# Side-chain chemistry of a minibinder against a DUF2007 domain

The site considered here, on a DUF2007 domain-containing protein from Bacteroidota, posed a problem of mixed chemistry. Its strands and loops presented isoleucine and leucine side chains among acidic and basic ones, so a binder had to cover nonpolar surface without stranding the neighbouring charges. The starting design was a 68-residue helical minibinder. All structures and outcomes were computed, and none was measured experimentally.

Target sequence: MTEIFITDIQTKAQADYVLKYLKAENSELKANYDLNETGLTFPCGHTIFRLEAETINSEKVLNLMKNWKINVEILEDKICKK

Starting binder sequence: MSVDRAIELARLAVEGLRKGERRYRSLYQLVYDNGEVNREKWLRAGEVEKVAEAERLLAEARRLIEAQ

Co-folded model of the target and the binder:
Amino acid sequence: MTEIFITDIQTKAQADYVLKYLKAENSELKANYDLNETGLTFPCGHTIFRLEAETINSEKVLNLMKNWKINVEILEDKICKK
Amino acid sequence: MSVDRAIELARLAVEGLRKGERRYRSLYQLVYDNGEVNREKWLRAGEVEKVAEAERLLAEARRLIEAQ
Repeated sequence: MTEIFITDIQTKAQADYVLKYLKAENSELKANYDLNETGLTFPCGHTIFRLEAETINSEKVLNLMKNWKINVEILEDKICKK
Repeated sequence: MSVDRAIELARLAVEGLRKGERRYRSLYQLVYDNGEVNREKWLRAGEVEKVAEAERLLAEARRLIEAQ
């Protein structure tokens, strides 16, 4: 199962912290992120987190990030207008 | 974004679009936009074959989008 989250995270330090926390909660979770390099603002420019595991509780991940005051959404079928 | 990552994400977009998962249109757009920003950097680094691979995958994703 693969789930992709878009976030307004802007720093490597914050992204690394999130990644380590997610992997610590689920040792079988494969996860990575790609920082926004486009110069665009959220939601067109965003740091993505790609999570891969047998099961993923997406609502839990969303709530965790929101508790850290991160703007986060699950990737949706919408074309971003620049 | 590294060119290796762009290839990986473009492949994921192609796979998702082949399954009819419409959200992968958004992943296509993200990889395309990041590719435009990074293309010159990747070419200056000598990643010519990998840039071509990413572009082929993005073209395939676009074809799948247009077919839907």

Each variant was made by substitution in the running best binder, initially the starting design, and was compared with it.

## 1. L27R

Binding of the L27R variant was predicted to be weaker than that of the running best. The leucine, on helix 2, had rested against target I4, whereas the arginine variant could not be placed reliably. A charge was presumably unwelcome against this nonpolar strand residue.

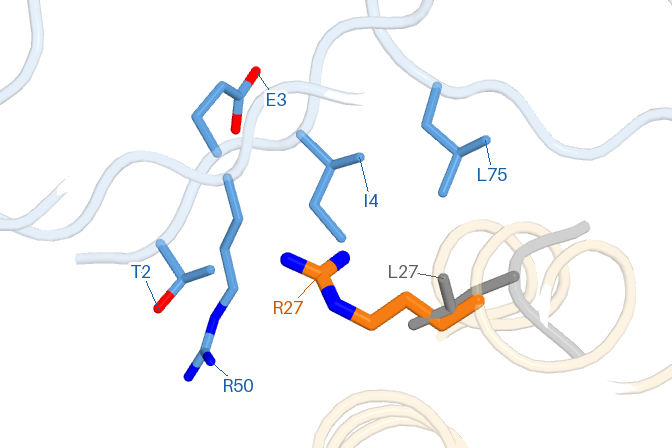
L27R laid onto the earlier design's pose near target I4, R50 and L75, with the old side chain gray, the new one orange and target residues blue. In every panel, a dashed line is a polar contact in that particular model; only those that persist from model to model count as bonds in the text.

## 2. R22K

The R22K variant was predicted to bind about equally well. On helix 2, lysine preserved the arginine's contact with target D77 but not its salt bridge. A long, positive side chain near this loop acidic residue apparently sufficed, and R22 was retained.

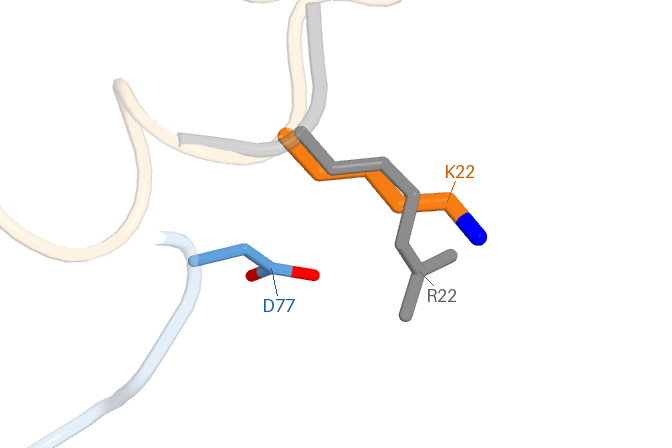
R22K beside target D77.

## 3. Q29E

After Q29E, the binder was expected to bind as before. The helix 2 glutamate still touched target I79 and hydrogen-bonded to the C80 backbone, while exchanging packing against C80 for a salt bridge with target K82. Gain and loss may have cancelled, and Q29 stayed.

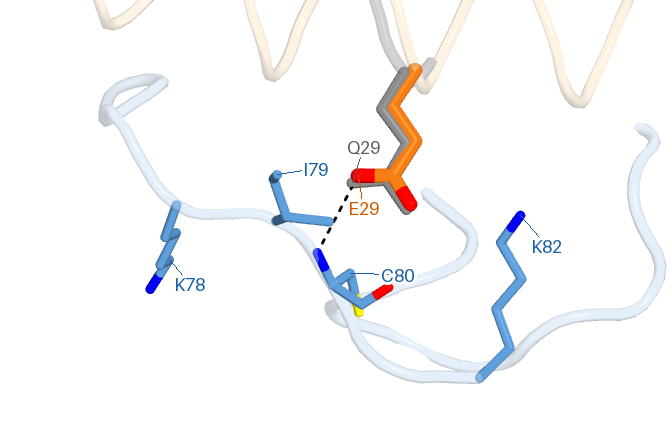
Q29E among target I79, C80 and K82.

## 4. M1F

M1F brought no predicted change from the running best. In the N-terminal loop, phenylalanine lay against target E37 instead of D34, and the backbone hydrogen bond to E37 survived. That bond required no particular side chain, which may explain the tolerance. M1 was kept.

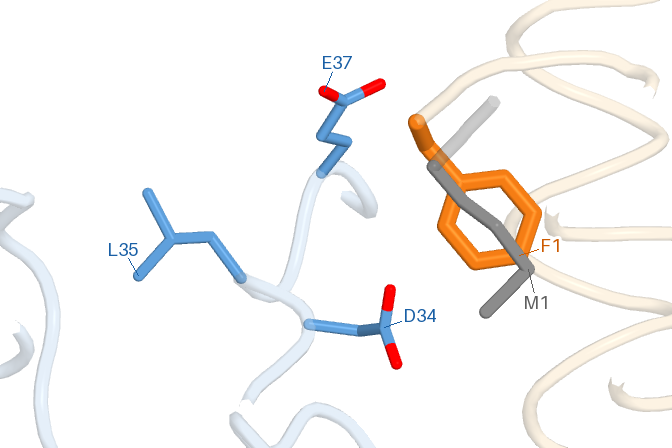
M1F near target D34, L35 and E37.

## 5. L9M+R22I

When introduced together, L9M+R22I impaired predicted binding. Binder L9, on helix 1, had touched target I48, and binder R22 had paired with target D77, but the variant yielded no dependable model of the complex. Isoleucine could not supply the positive charge, although the methionine may also have contributed.

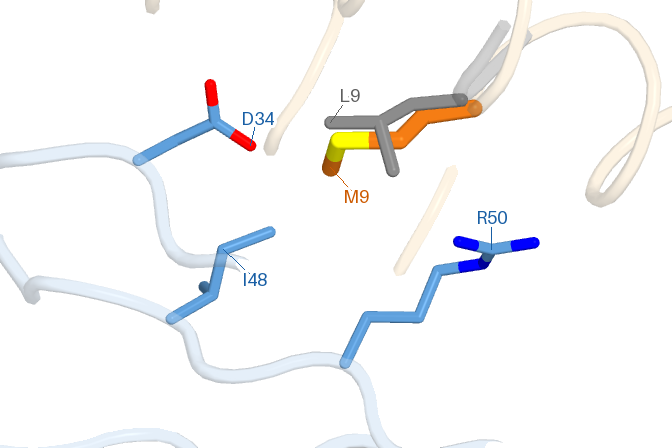
L9M near target D34, I48 and R50.

## 6. L30F

L30F produced a far tighter predicted binder and became the running best. The helix 2 phenylalanine kept the leucine's contacts with target H46 and I48 and also reached D34, suggesting that the ring filled space the leucine had left open.

The surroundings adjusted as well. Binder R5 gained a hydrogen bond to target N32, and binder N34 and V37 engaged target E37, while binder L9 drew away from target I48.

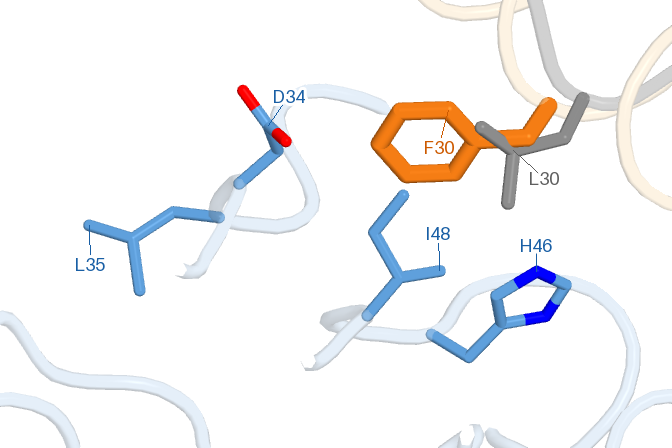
L30F against target D34, H46 and I48.

## 7. E8L+L9D

Binding of the E8L+L9D variant was computed to be far weaker. On helix 1, leucine abolished the salt bridge from binder E8 to target R50. The aspartate, replacing a leucine that only grazed the target, formed its own bridge to R50 but lay near the negative target D34. Repulsion may have offset the new pairing, though the two substitutions could not be separated.

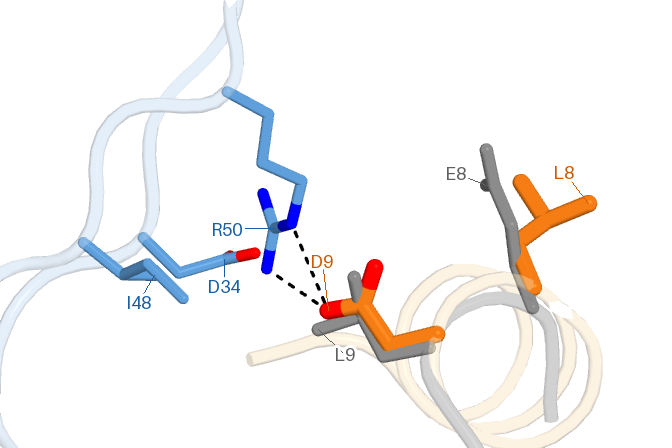
E8L+L9D facing target D34, I48 and R50.

## 8. L9F

The L9F variant was predicted to bind much worse. Phenylalanine pressed against target D34 and R50, which the leucine had scarcely reached, while binder R5 lost its hydrogen bond to target N32. The bulky ring may have disturbed this charged cluster, so additional contact did not amount to a better fit.

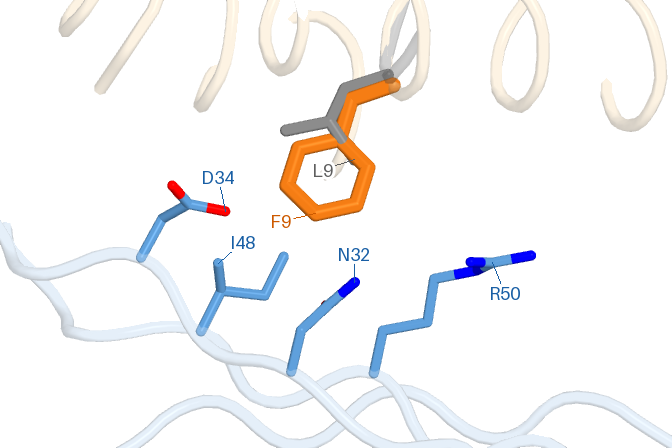
L9F among target N32, D34, I48 and R50.

## 9. G16A+K41R

After G16A+K41R, the binder was predicted to bind more tightly, and both substitutions were carried forward. Neither position 16, on helix 1, nor position 41, on helix 2, touched the target consistently before or after. Elsewhere, binder L9 regained target I48, binder R23 reached target L75, and binder D33 paired with target K82. Alanine favors helices more than glycine does and may have steadied the fold, but neither substitution was tested alone.

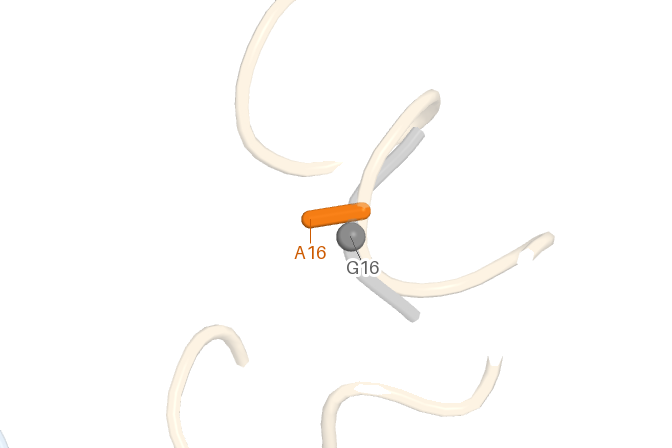
G16A, with no target residue close enough to be drawn.

## 10. R22T

R22T was a predicted regression from the running best. Threonine touched and hydrogen-bonded to target D77, but the salt bridge disappeared, as did the contact of binder R23 with target L75. Since lysine had been tolerated without a bridge, length or positive charge seemed more important than that particular bond.

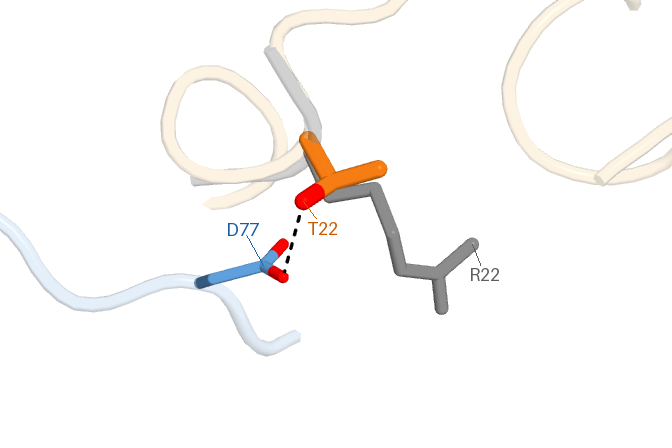
R22T beside target D77.

## 11. N38K

N38K severely impaired predicted binding. The helix 2 asparagine had hydrogen-bonded to target E37, and with lysine no trustworthy binding arrangement emerged. Charge alone would have favored lysine beside a glutamate, so the shorter amide's geometry may have mattered, but there were no new contacts from which to judge.

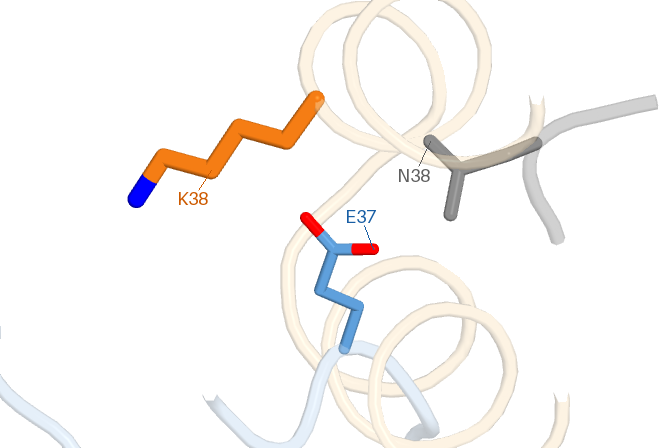
N38K laid onto the earlier design's pose beside target E37.

## 12. S26Q

S26Q gave a tighter predicted binder and became the running best. The helix 2 serine had touched target L75 and hydrogen-bonded to the backbone of E76 and K78. Glutamine gave up the K78 bond, kept the other interactions and extended to target I6, while binder Y24 gained contact with target L75. Its advantage plausibly lay in covering more nonpolar surface while still satisfying the loop backbone.

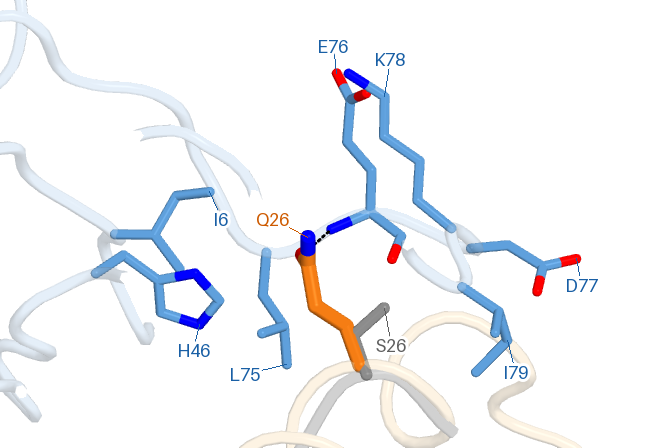
S26Q among target I6, L75, E76 and K78.

## 13. E8M+Q26I

Binding of the E8M+Q26I variant was predicted to be far weaker. Methionine made no lasting target contact in place of the salt bridge to target R50. Isoleucine touched target I4, H46 and L75 but lost I6 and the hydrogen bond to the E76 backbone. The new nonpolar contacts apparently did not compensate, although either substitution could have dominated.

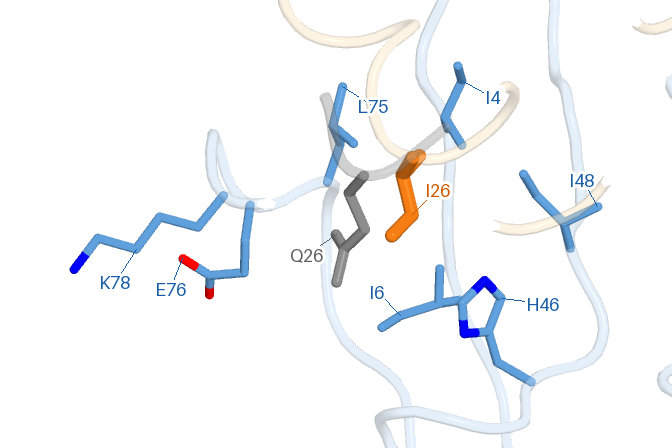
Q26I near target I4, I6, H46, L75 and E76.

## 14. Q26F+D33Q

The Q26F+D33Q variant was predicted to bind worse. Phenylalanine spread across target I6, H46, L75, K78 and C80 but lacked the hydrogen bond to the E76 backbone. Further along helix 2, glutamine at position 33 surrendered the salt bridge to target K82 and only brushed the surface. Either polar loss might have outweighed the broader packing.

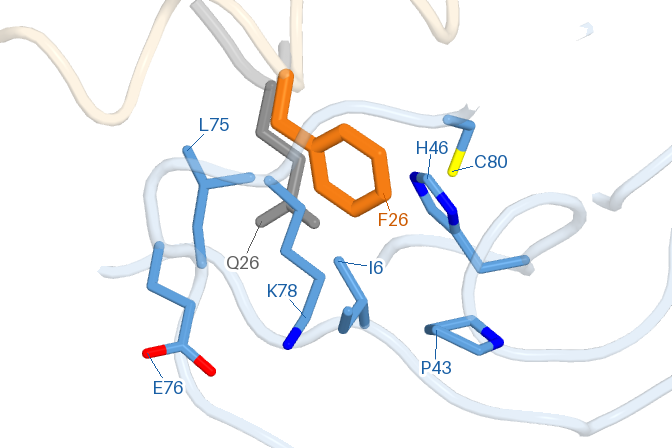
Q26F surrounded by target I6, H46, L75, K78 and C80.

## 15. Y24I

After Y24I, the binder was expected to bind much more loosely. The helix 2 tyrosine had covered target I4 and L75, whereas isoleucine made only a glancing contact with L75. Binder R23 also lost its packing against target L75 and E76. The ring's reach seemed essential to this patch, and hydrophobicity alone did not replace it.

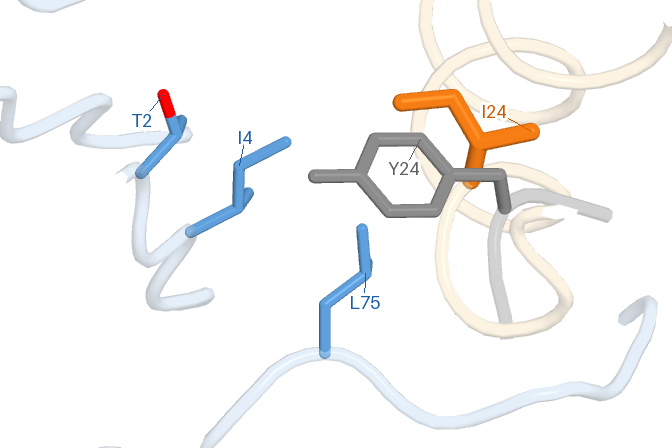
Y24I near target T2, I4 and L75.

## 16. L9Q

L9Q marked a regression in predicted binding. Glutamine exchanged the leucine's contact with target I48 for a hydrogen bond to target D34. Together with L9F, this suggested that the position suited a nonpolar side chain of moderate bulk.

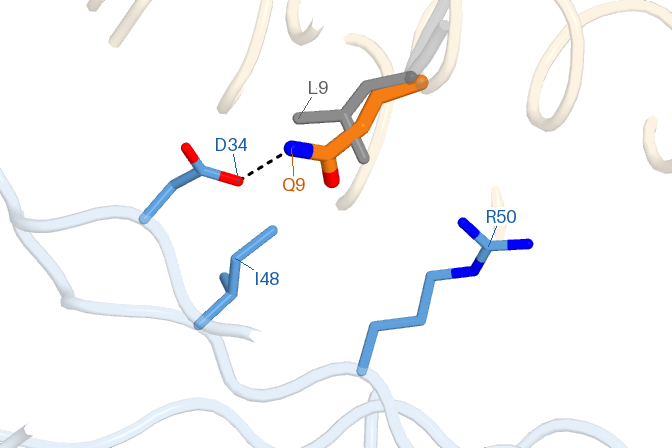
L9Q among target D34, I48 and R50.

## 17. R22Q+Q26E

R22Q+Q26E greatly impaired modelled binding. Glutamine at position 22 still touched target D77 but formed no salt bridge. Glutamate at position 26 lay against target L75 and I79, losing I6 and the hydrogen bond to the E76 backbone. Both substitutions made the binder more negative beside an acidic loop, a plausible shared cause.

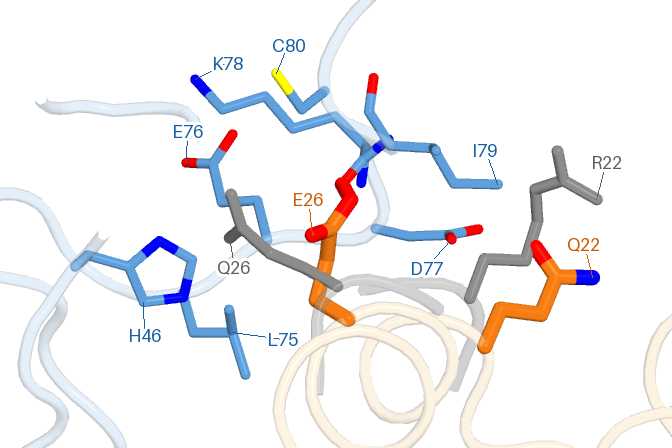
R22Q+Q26E along target L75, E76, D77 and I79.

## 18. E8K+Q26F

E8K+Q26F yielded a far looser predicted binder. Lysine put a positive charge where glutamate had paired with target R50, and found no stable partner. Phenylalanine touched target H46 and L75 but lost I6 and the E76 backbone bond, while binder R25 lost its salt bridge to target D77. The outcome was poorer than for Q26F+D33Q, hinting at a cost of charge reversal without isolating it.

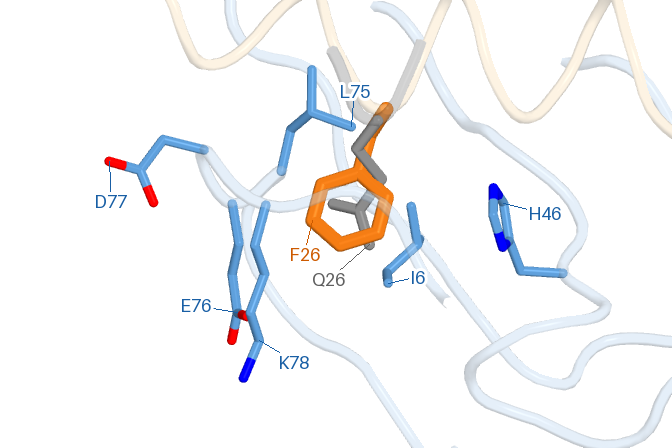
Q26F near target I6, H46, L75 and E76.

## 19. E8W+R23N

Binding of the E8W+R23N variant was computed to be weaker. Tryptophan lay against target R50 but could not form the glutamate's salt bridge. On helix 2, asparagine kept only the contact with target E76, losing the arginine's bridge to target E3 and its reach to L75. Either lost charge pair could have been responsible.

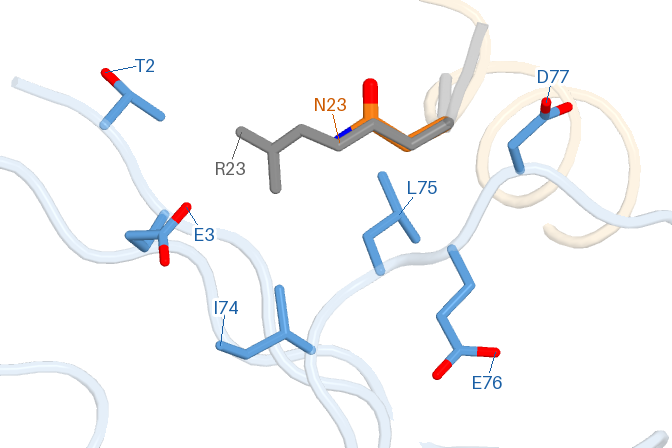
R23N near target E3, L75 and E76.

## What the predictions favored at this site

The best design overall was the one obtained with variant 12, carrying G16A+S26Q+L30F+K41R. Its interface was modelled with confidence, and its predicted binding was far better than that of the starting design.

Final binder sequence: MSVDRAIELARLAVEALRKGERRYRQLYQFVYDNGEVNRERWLRAGEVEKVAEAERLLAEARRLIEAQ

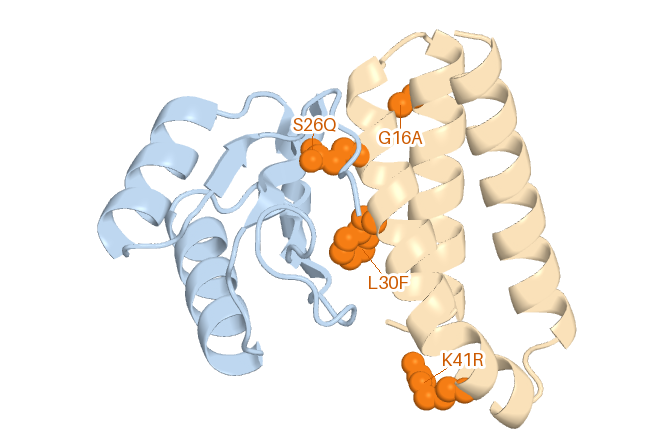
The final complex, with the target pale blue, the binder pale orange and the side chains that differ from the start shown as orange spheres.

The predictions favored an interface carried mainly by helix 2. Aromatic side chains suited binder position 30, over target H46 and I48, and position 24, over target I4 and L75. Leucine suited binder positions 27 and 9, facing target I4 and I48 respectively. Binder position 26 was best served by glutamine, which combined nonpolar reach with a hydrogen bond to the target's E76 backbone.

Around this core, the models favored a long, positive side chain at binder position 22 for target D77 and asparagine at position 38 for target E37. Support for pairing binder E8, R23 and D33 with target R50, E3 and K82, respectively, was less direct, as was support for binder A16 and R41, because these positions changed only in combinations. Binder positions 1 and 29 tolerated the substitutions tried.

In the binder, the predictions argued against arginine at position 27, lysine at 38, isoleucine at 24, threonine at 22, and an aromatic or polar residue at 9. More generally, they disfavored giving up a complementary charge or the backbone hydrogen bond at position 26 merely to gain nonpolar contact.